Side-chain changes in a nanobody against ribosomal protein uL18

The target was large ribosomal subunit protein uL18, with this sequence: MLKKADKNANRLQRHKRVRRKISGTSQRPRLCVFRSANNIYAQIIDDTKRVTLVAASSLEAEVKSAVNHTGNKEAAKKVGELVAKKAVEKGITEVVFDRGGYLYHGRIQELAEGAREAGLKF

The starting binder was a nanobody of 117 residues: EVQLVESGGGLVQPGGSLTLSCAASGFTISGYLLAWYRQAPGKKRELVAYIFGDGYSQYMKSVKGRFTISRDNAKNSVYLQMNSLRAEDTAVYYCAALELGRDSDYWGQGTLVTVSS

In silico complex, binder last:
């Protein structure tokens, strides 16, 4: 259904096109990001197995309690930090970044910086 | 018509167990992040657990190890197994289907869980 998907439907179509070029492996899984007005999400996915290896979001209390708003740049940085800490604990140090069809600035950039600061290479 | 319908709530003694079920109709859950929320009297609704399409799940701290979220895409359903129930788990439990990248979510009407002697 496309009723509420004006800009979001366009982003999803861009993401589908980008996904044809970006694929994660067990050794370099894909860090994929999504955002809404209210929340930030990150998954690290092994595309060869079609499984999520780790995930983090601003829905989680660790992020929600540390920020004033769960959908802002501060929340995005915390989500990036959290997903990277989970990944490093599992021995994942390198990823392929998938910006989800979003432009690389603002919240998406902050998430990526948080992930790098917490030990991910990409 | 899109619906999420919870069932399985009821009265249970402390230390007991319940299984909540949530059946979806009018849409397919396979593309959604599924979640259980709860709202105790006089409190804000809080996230209990969520589960991705591939089965990866996360839990709030106070229920981790006691609750298990699961999904069955073939039955278009999500479940919450609640063990070692405590009085503070008393709440109305809501099932939600979240489309990533949007705040436009589907919600159930809720099922009451009461943990009391």

The site centred on the target's strands, including Phe34, Tyr41, Gln43, Thr52 and Ala55. Around them lay a loop carrying Ala37 and Asn38, another carrying Leu59 and Glu60, and helices bearing Asn8, Arg11 and Lys86. Residues are numbered sequentially along each chain, without an antibody numbering scheme. Every structure and outcome in this ranked series of variants was computed, and none was measured in a lab.

Trial 1 was S104K, in the binder's CDR3. Should this change be made, the prediction ran, recognition of the target would continue about the same. Neither the serine nor the longer, positively charged lysine kept up any contact with the target, which probably explains the indifference. The starting sequence remained the best design so far.

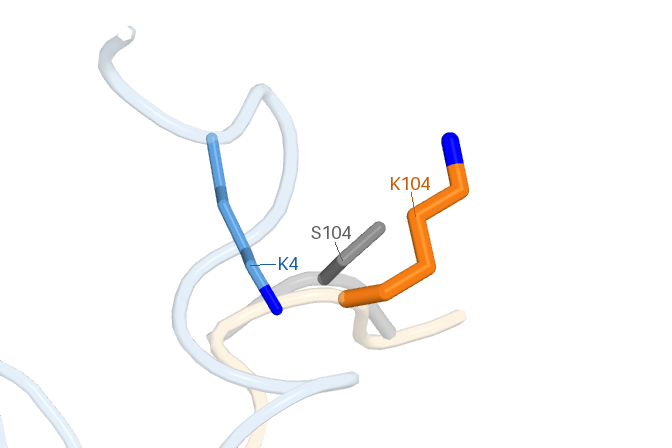
S104K is shown with target Lys4, with the old side chain in gray, the new one in orange and the target in blue. Each close-up shows one of several predicted models, with close polar atoms joined by dashes; only those that persist from model to model count as bonds in the text.

Trial 2, F52L in the binder's CDR2, weakened predicted binding. Phe52 had rested against Gln43 and Ala55 on the target's strands, and with leucine the binder could not be placed reliably. Leucine is also hydrophobic, so the size or flat face of the ring may have mattered. Phe52 stayed.

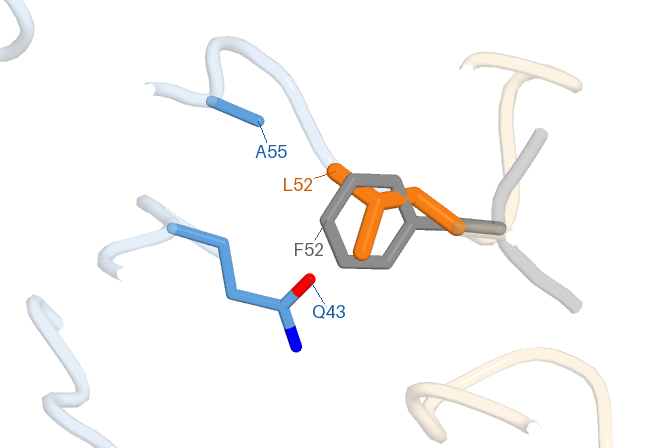
F52L is shown with target Gln43 and Ala55.

With Y50I and D54S, both in CDR2, the modelled association seemed to deteriorate in trial 3. The binder's Tyr50 had lain against target Glu60 and hydrogen-bonded to it, while its Asp54 had touched target Val51 and bonded to Thr52. No dependable arrangement emerged for the variant. Isoleucine has no hydroxyl and serine has less reach than aspartate, so either could have been responsible. Neither was kept.

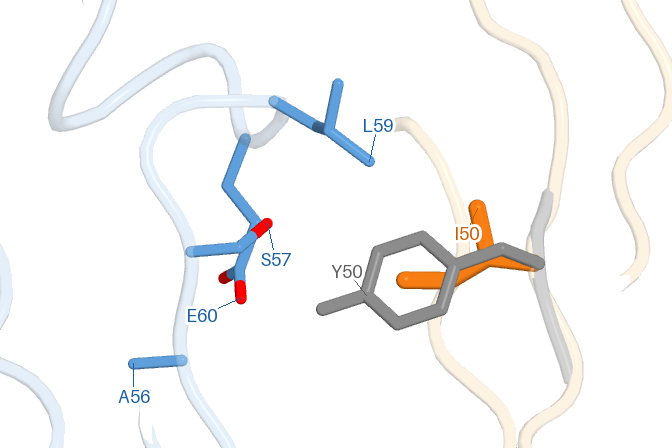
Y50I is laid onto the earlier design's pose, with target Ala56, Ser57, Leu59 and Glu60.

Let's talk about trial 4, L33F in CDR1. It hurt predicted binding and was dropped. The binder's Leu33 had only grazed target Tyr41 and Leu59, and with phenylalanine the geometry of the complex became uncertain. There may have been no room for a larger side chain, though such light contacts do not settle the matter.

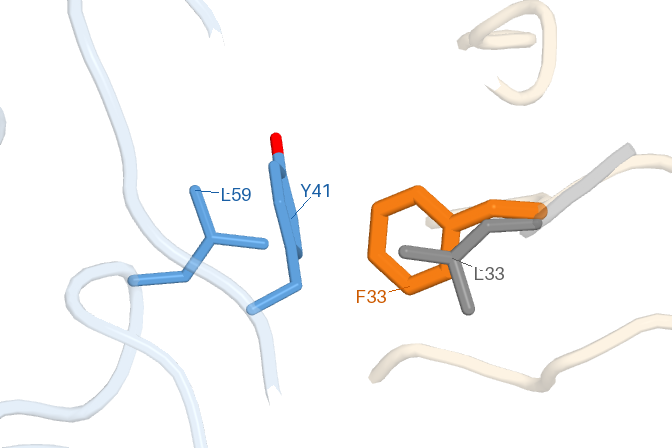
L33F is laid onto the earlier design's pose, with target Tyr41 and Leu59.

Trial 5 paired D54T with Y56V in CDR2. Should both be made, recognition was expected to deteriorate. The binder's Tyr56 had stretched along the target from Thr52 to Ala55, hydrogen-bonding to the backbone of Ala55, and its Asp54 had bonded to target Thr52. The variant had no clear placement. Two short, beta-branched residues may have fitted this stretch poorly, but their effects could not be separated, and both were set aside.

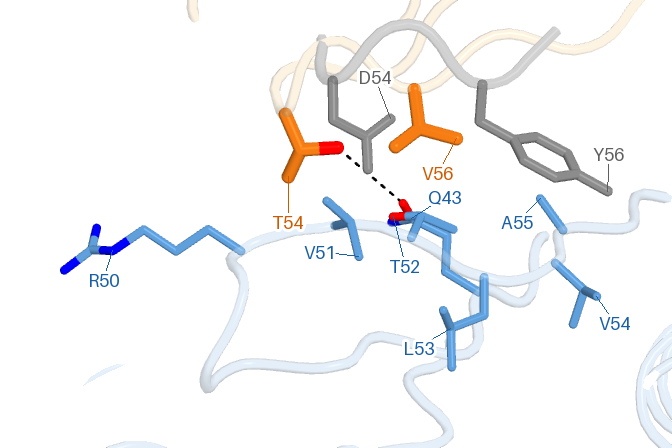
D54T and Y56V are shown with target Gln43 and the stretch from Arg50 to Ala55.

Trial 6, L100F in the binder's CDR3, weakened computed binding. Leu100 had nestled against two aromatic residues of the target, Phe34 and Tyr41. Phenylalanine is often at home in such company, yet here it left the binding mode unresolved, which suggests that shape mattered as well as hydrophobicity. The leucine was retained.

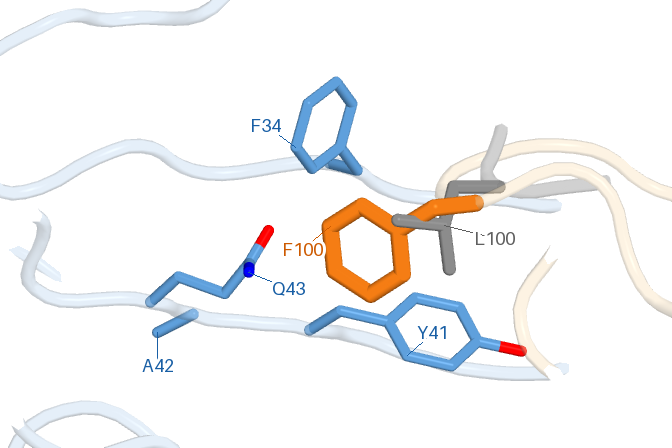
L100F is laid onto the earlier design's pose, with target Phe34, Tyr41, Ala42 and Gln43.

With F52T in trial 7, the predicted association seemed to worsen. Threonine is small and partly polar, and probably could not cover target Gln43 and Ala55 as the binder's ring had. There was no trustworthy structure in which to check this, but it agreed with the result for leucine. The change was discarded.

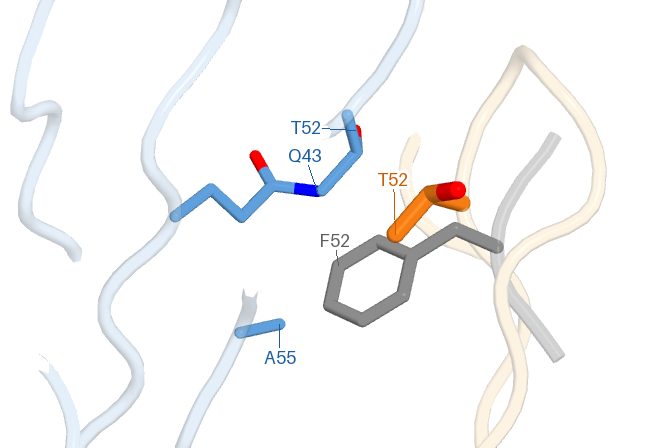
F52T is shown with target Gln43, Thr52 and Ala55.

Let's turn to trial 8, Y50N with S104W. The pair hurt modelled binding and was not kept. The binder's Tyr50 had engaged target Glu60, whereas its Ser104 had no lasting partner, and the variant's contacts were too uncertain to read. Asparagine can form hydrogen bonds but lacks tyrosine's length and ring. That is a plausible cause, although the bulky tryptophan could also have interfered.

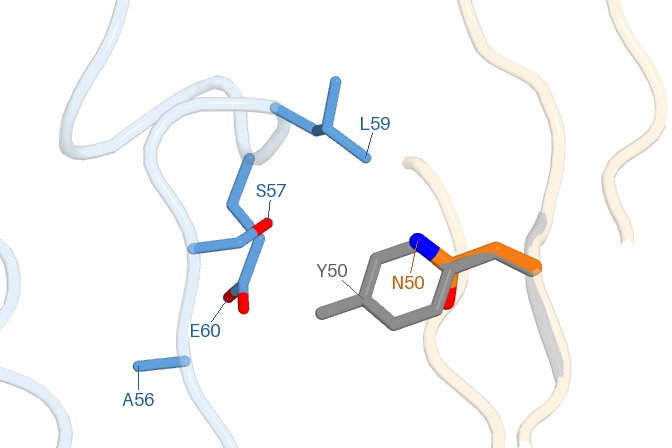
Y50N is laid onto the earlier design's pose, with target Ala56, Ser57, Leu59 and Glu60.

Trial 9 combined F52H and D103Y. Should these be made, recognition was predicted to decline. The first put a smaller, more polar ring where the binder had met target Gln43 and Ala55. The second replaced a CDR3 aspartate that had hydrogen-bonded to the backbone of target Ala37. No convincing complex resulted, neither change could be singled out, and the starting sequence was still the best design so far.

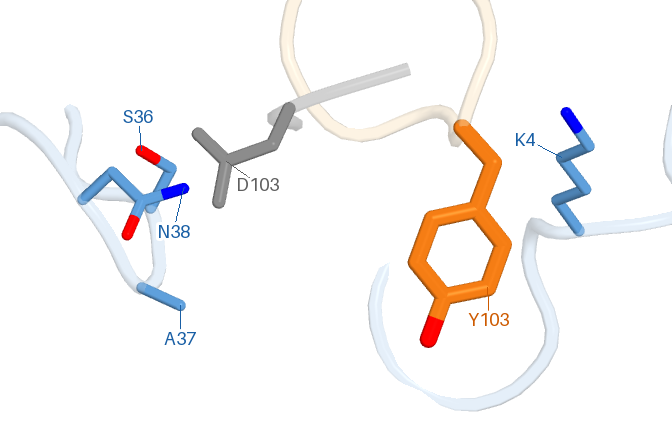
D103Y is laid onto the earlier design's pose, with target Lys4, Ser36, Ala37 and Asn38.

Trial 10, G101D and R102G in the binder's CDR3, strengthened predicted binding. Gly101 had merely brushed the target. Asp101 formed a salt bridge with target Arg11, made a backbone hydrogen bond to Asn8, and packed against Leu12 and Phe34. Next door, the binder's Arg102 had leaned on target Asn8, whereas Gly102 only skimmed Asn8 and Ser36.

This end of the target is rich in lysine and arginine, so adding a negative charge and removing a positive one could both have helped. The credit belonged to the pair, and both were carried forward in the best design so far.

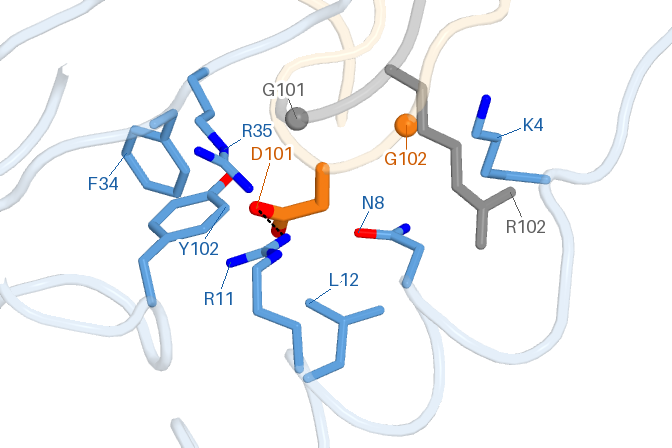
G101D and R102G are shown with target residues including Asn8, Arg11, Leu12 and Phe34.

With Y56D and D101G in trial 11, the computed association seemed to deteriorate sharply. The binder gave up the carboxylate that had paired with target Arg11, and gained one where its tyrosine had covered the largely nonpolar target stretch from Thr52 to Ala55. It could no longer be positioned with any assurance. The missing salt bridge, an ill-placed charge or both may have been to blame, and the changes were dropped.

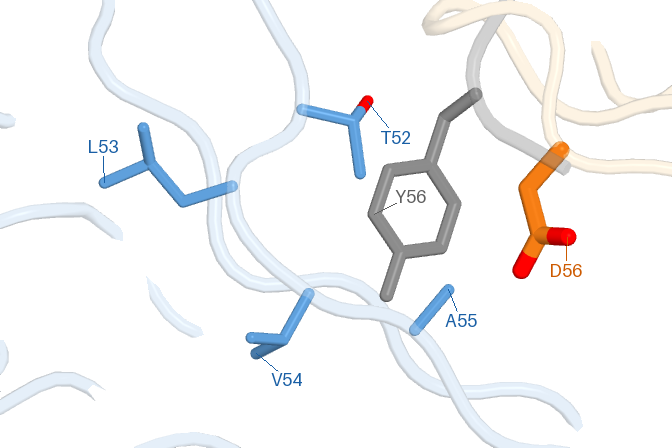
Y56D is shown with target Thr52, Leu53, Val54 and Ala55.

Let's talk about trial 12, G53P in CDR2. It helped predicted binding and joined the best design so far. Neither glycine nor proline held a steady contact with the target, but their neighbours rearranged. The binder's Tyr50 gained a hydrogen bond to target Ser57 and packing against Leu59, and its Gln58 gained a bond to target Glu60. Meanwhile its Asp54 and Tyr56 lost their bonds to the target backbone at Thr52 and Ala55, respectively. Proline restricts a backbone that glycine leaves flexible, so the benefit probably came from shaping the loop.

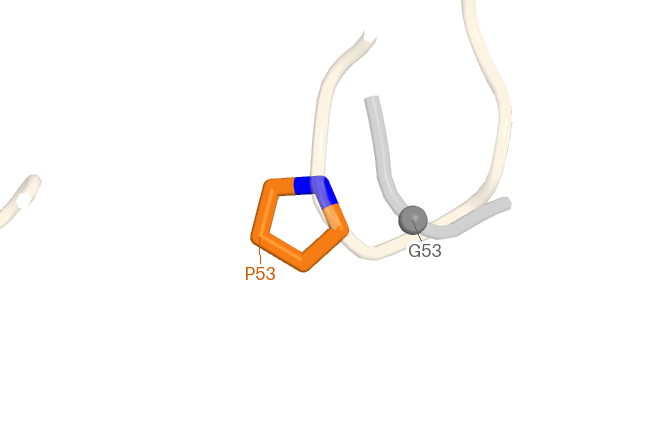
G53P is shown with no target residue close enough to be drawn.

Trial 13 was Y56S. Should this change be made, recognition was expected to improve. The binder's tyrosine had still spanned target Thr52 to Ala55, while serine touched Thr52 and hydrogen-bonded to target Gln43. The binder's Tyr50 now also packed against target Ser57 and bonded to its backbone, and the binder's Phe52 reached target Tyr41. In exchange, binder Gln58 lost its bonds to target Glu60 and the Ala55 backbone, and binder Asp101 came away from target Phe34.

A small, neutral hydroxyl side chain may have let CDR2 settle more snugly, at least with Pro53 present. Valine and aspartate had been tried here only alongside other changes, so those trials had never shown that the ring was needed. Ser56 was carried forward.

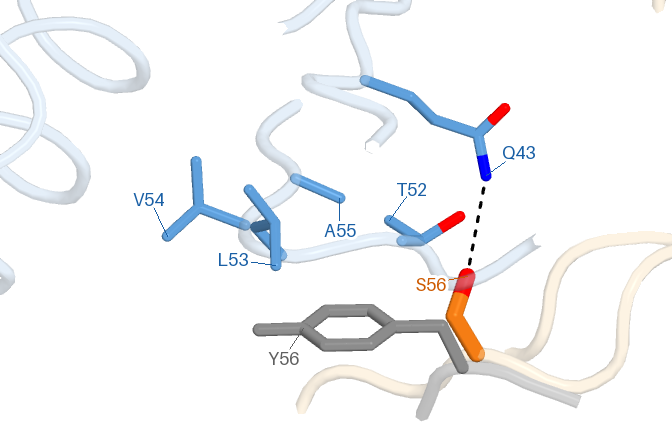
Y56S is shown with target Gln43 and the stretch from Thr52 to Ala55.

Trial 14, L100S in the binder, greatly weakened modelled binding. Serine offered little to replace leucine's nonpolar surface against target Phe34 and Tyr41, and the prediction no longer settled on a credible complex. Lost hydrophobic packing was the likely reason, and Leu100 stayed.

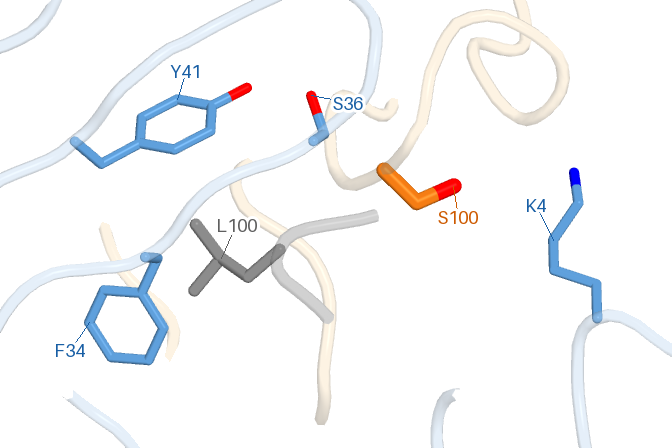
L100S is laid onto the earlier design's pose, with target Lys4, Phe34, Ser36 and Tyr41.

With L100Y and D105E in trial 15, the predicted association seemed to become far worse. The binder shifted on the target. Its Tyr100 kept target Phe34 but left Tyr41, packing against Cys32 and Asp98 and hydrogen-bonding to the latter. In the best design so far, CDR3's Asp105 had bonded to target Asn38, but the longer glutamate only grazed Ser36 and Ala37. The new contacts apparently did not make up for the old arrangement, and neither change was kept.

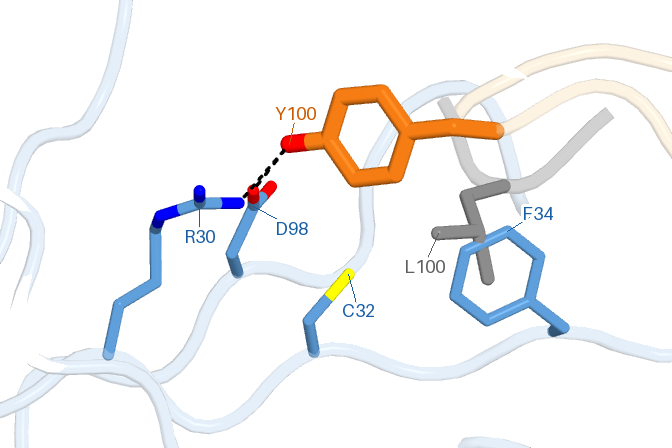
L100Y is shown with the old binder laid onto the new pose, alongside target Arg30, Cys32, Phe34 and Asp98.

Let's consider trial 16, L100R. It hurt computed binding badly and was set aside. Arginine still lay against target Phe34 but not Tyr41, and the binder's Asp103 lost its bond to the backbone of target Ala37. A long, charged side chain seemed a poor substitute for compact leucine, and may have disturbed the rest of CDR3.

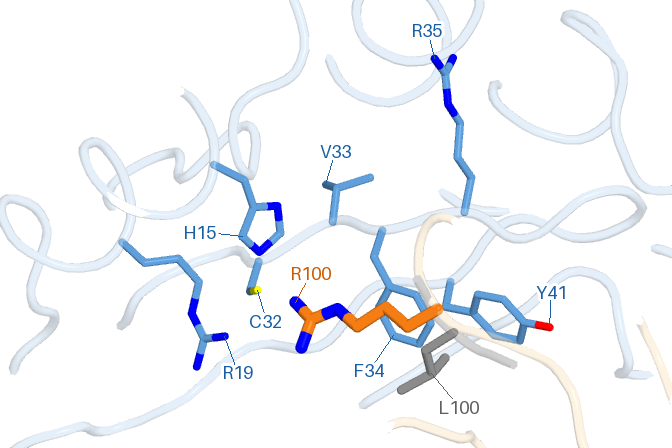
L100R is shown with target residues including His15, Arg19, Phe34, Arg35 and Tyr41.

Trial 17 was G102S. Should it be made, recognition was predicted to deteriorate severely. The binder's Gly102 had lightly touched target Asn8 and Ser36, and serine brushed only Ser36. Farther along CDR3, Asp105 lost its hydrogen bond to target Asn38. These small differences hardly explain so large an effect, though the loop may have needed a backbone shape that glycine adopts most easily. The glycine was retained.

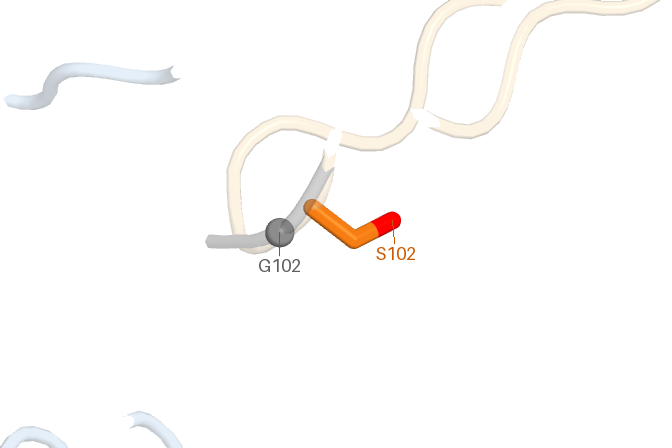
G102S is shown with no target residue near enough to be drawn.

Trial 18, L33R and D105N in the binder, greatly weakened predicted binding. By this stage the binder's Leu33 rested on target Tyr41, and its Asp105 bonded to target Asn38. The variant could not be placed reliably. Arginine brought bulk and charge to a nonpolar contact, while asparagine removed a charge and altered the hydrogen bonding on offer. Either might have done the damage, and both were dropped.

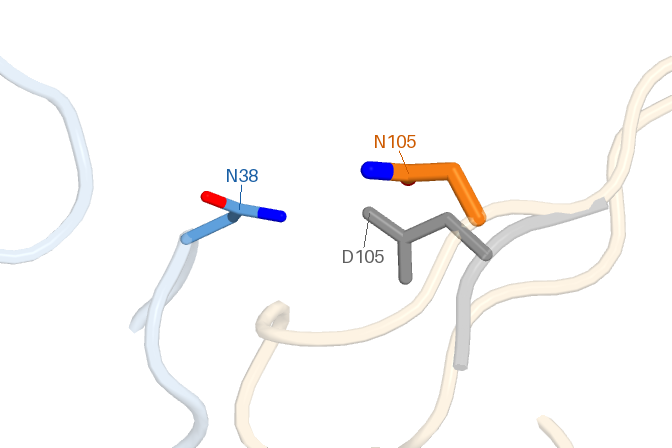
D105N is laid onto the earlier design's pose, with target Asn38.

With L100Y alone, in trial 19, the modelled association seemed to deteriorate steeply. Tyrosine kept the packing against target Phe34 and Tyr41 and even added a hydrogen bond to Gln43, but the binder's Asp103 lost its bond to the backbone of target Ala37. The larger ring may have nudged CDR3 out of place. Tyrosine was therefore unfavorable even without D105E, and it was not kept.

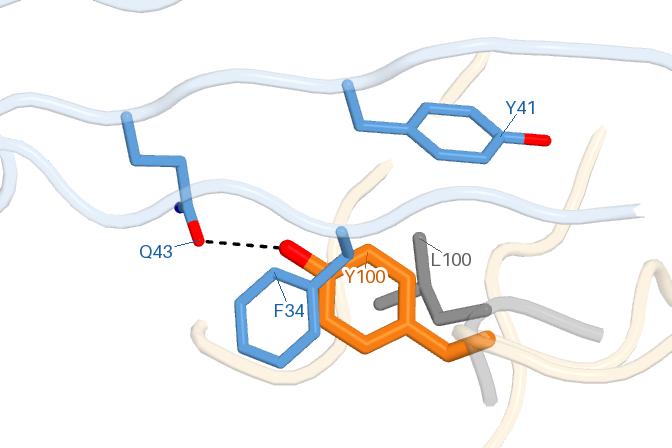
L100Y is shown with target Phe34, Tyr41 and Gln43.

The best design overall was the one from trial 13, carrying G53P, Y56S, G101D and R102G. Its predicted binding was far better than that of the start, and its interface was modelled with confidence.

Its sequence was: EVQLVESGGGLVQPGGSLTLSCAASGFTISGYLLAWYRQAPGKKRELVAYIFPDGSSQYMKSVKGRFTISRDNAKNSVYLQMNSLRAEDTAVYYCAALELDGDSDYWGQGTLVTVSS

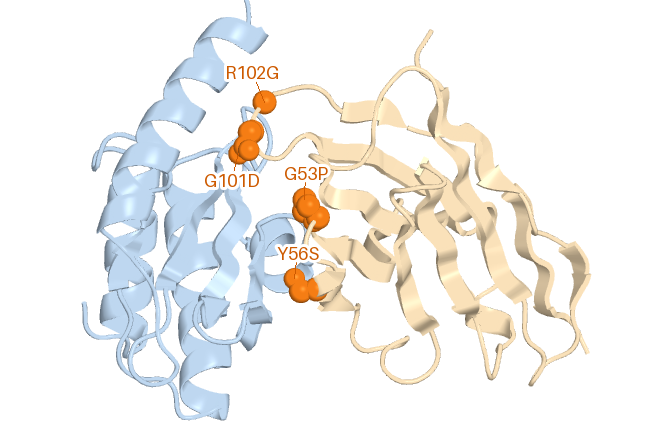
The whole final complex is shown with the target in pale blue, the binder in pale orange and the side chains that differ from the start as orange spheres.

So what did this target want from a binder? In CDR2, the predictions favored a tyrosine at 50 to meet target Ser57, Leu59 and Glu60, and a phenylalanine at 52 to cover target Tyr41, Gln43 and Ala55. They favored a rigid proline at 53, followed by small polar residues, Asp54 and Ser56, facing target Gln43 and Thr52. The binder's Gln58 bonded to target Lys86, and its Leu47 and Leu98 packed against target Leu59, though none of those three was varied.

In CDR3, they favored a medium-sized aliphatic residue, leucine, at 100 against target Phe34 and Tyr41, then an aspartate at 101 for target Arg11 and a glycine at 102. The binder's Asp103 and Asp105 bonded to the target loop at Ala37 and Asn38, and its CDR1 supplied Leu33 against target Tyr41.

The predictions argued against swapping the ring at binder position 52 for a smaller side chain, enlarging 33 or 102, and putting an aromatic, small polar or positively charged residue at 100. They also suggested judging a change by the whole loop, since a new hydrogen bond at one position could come with a loss a few residues away.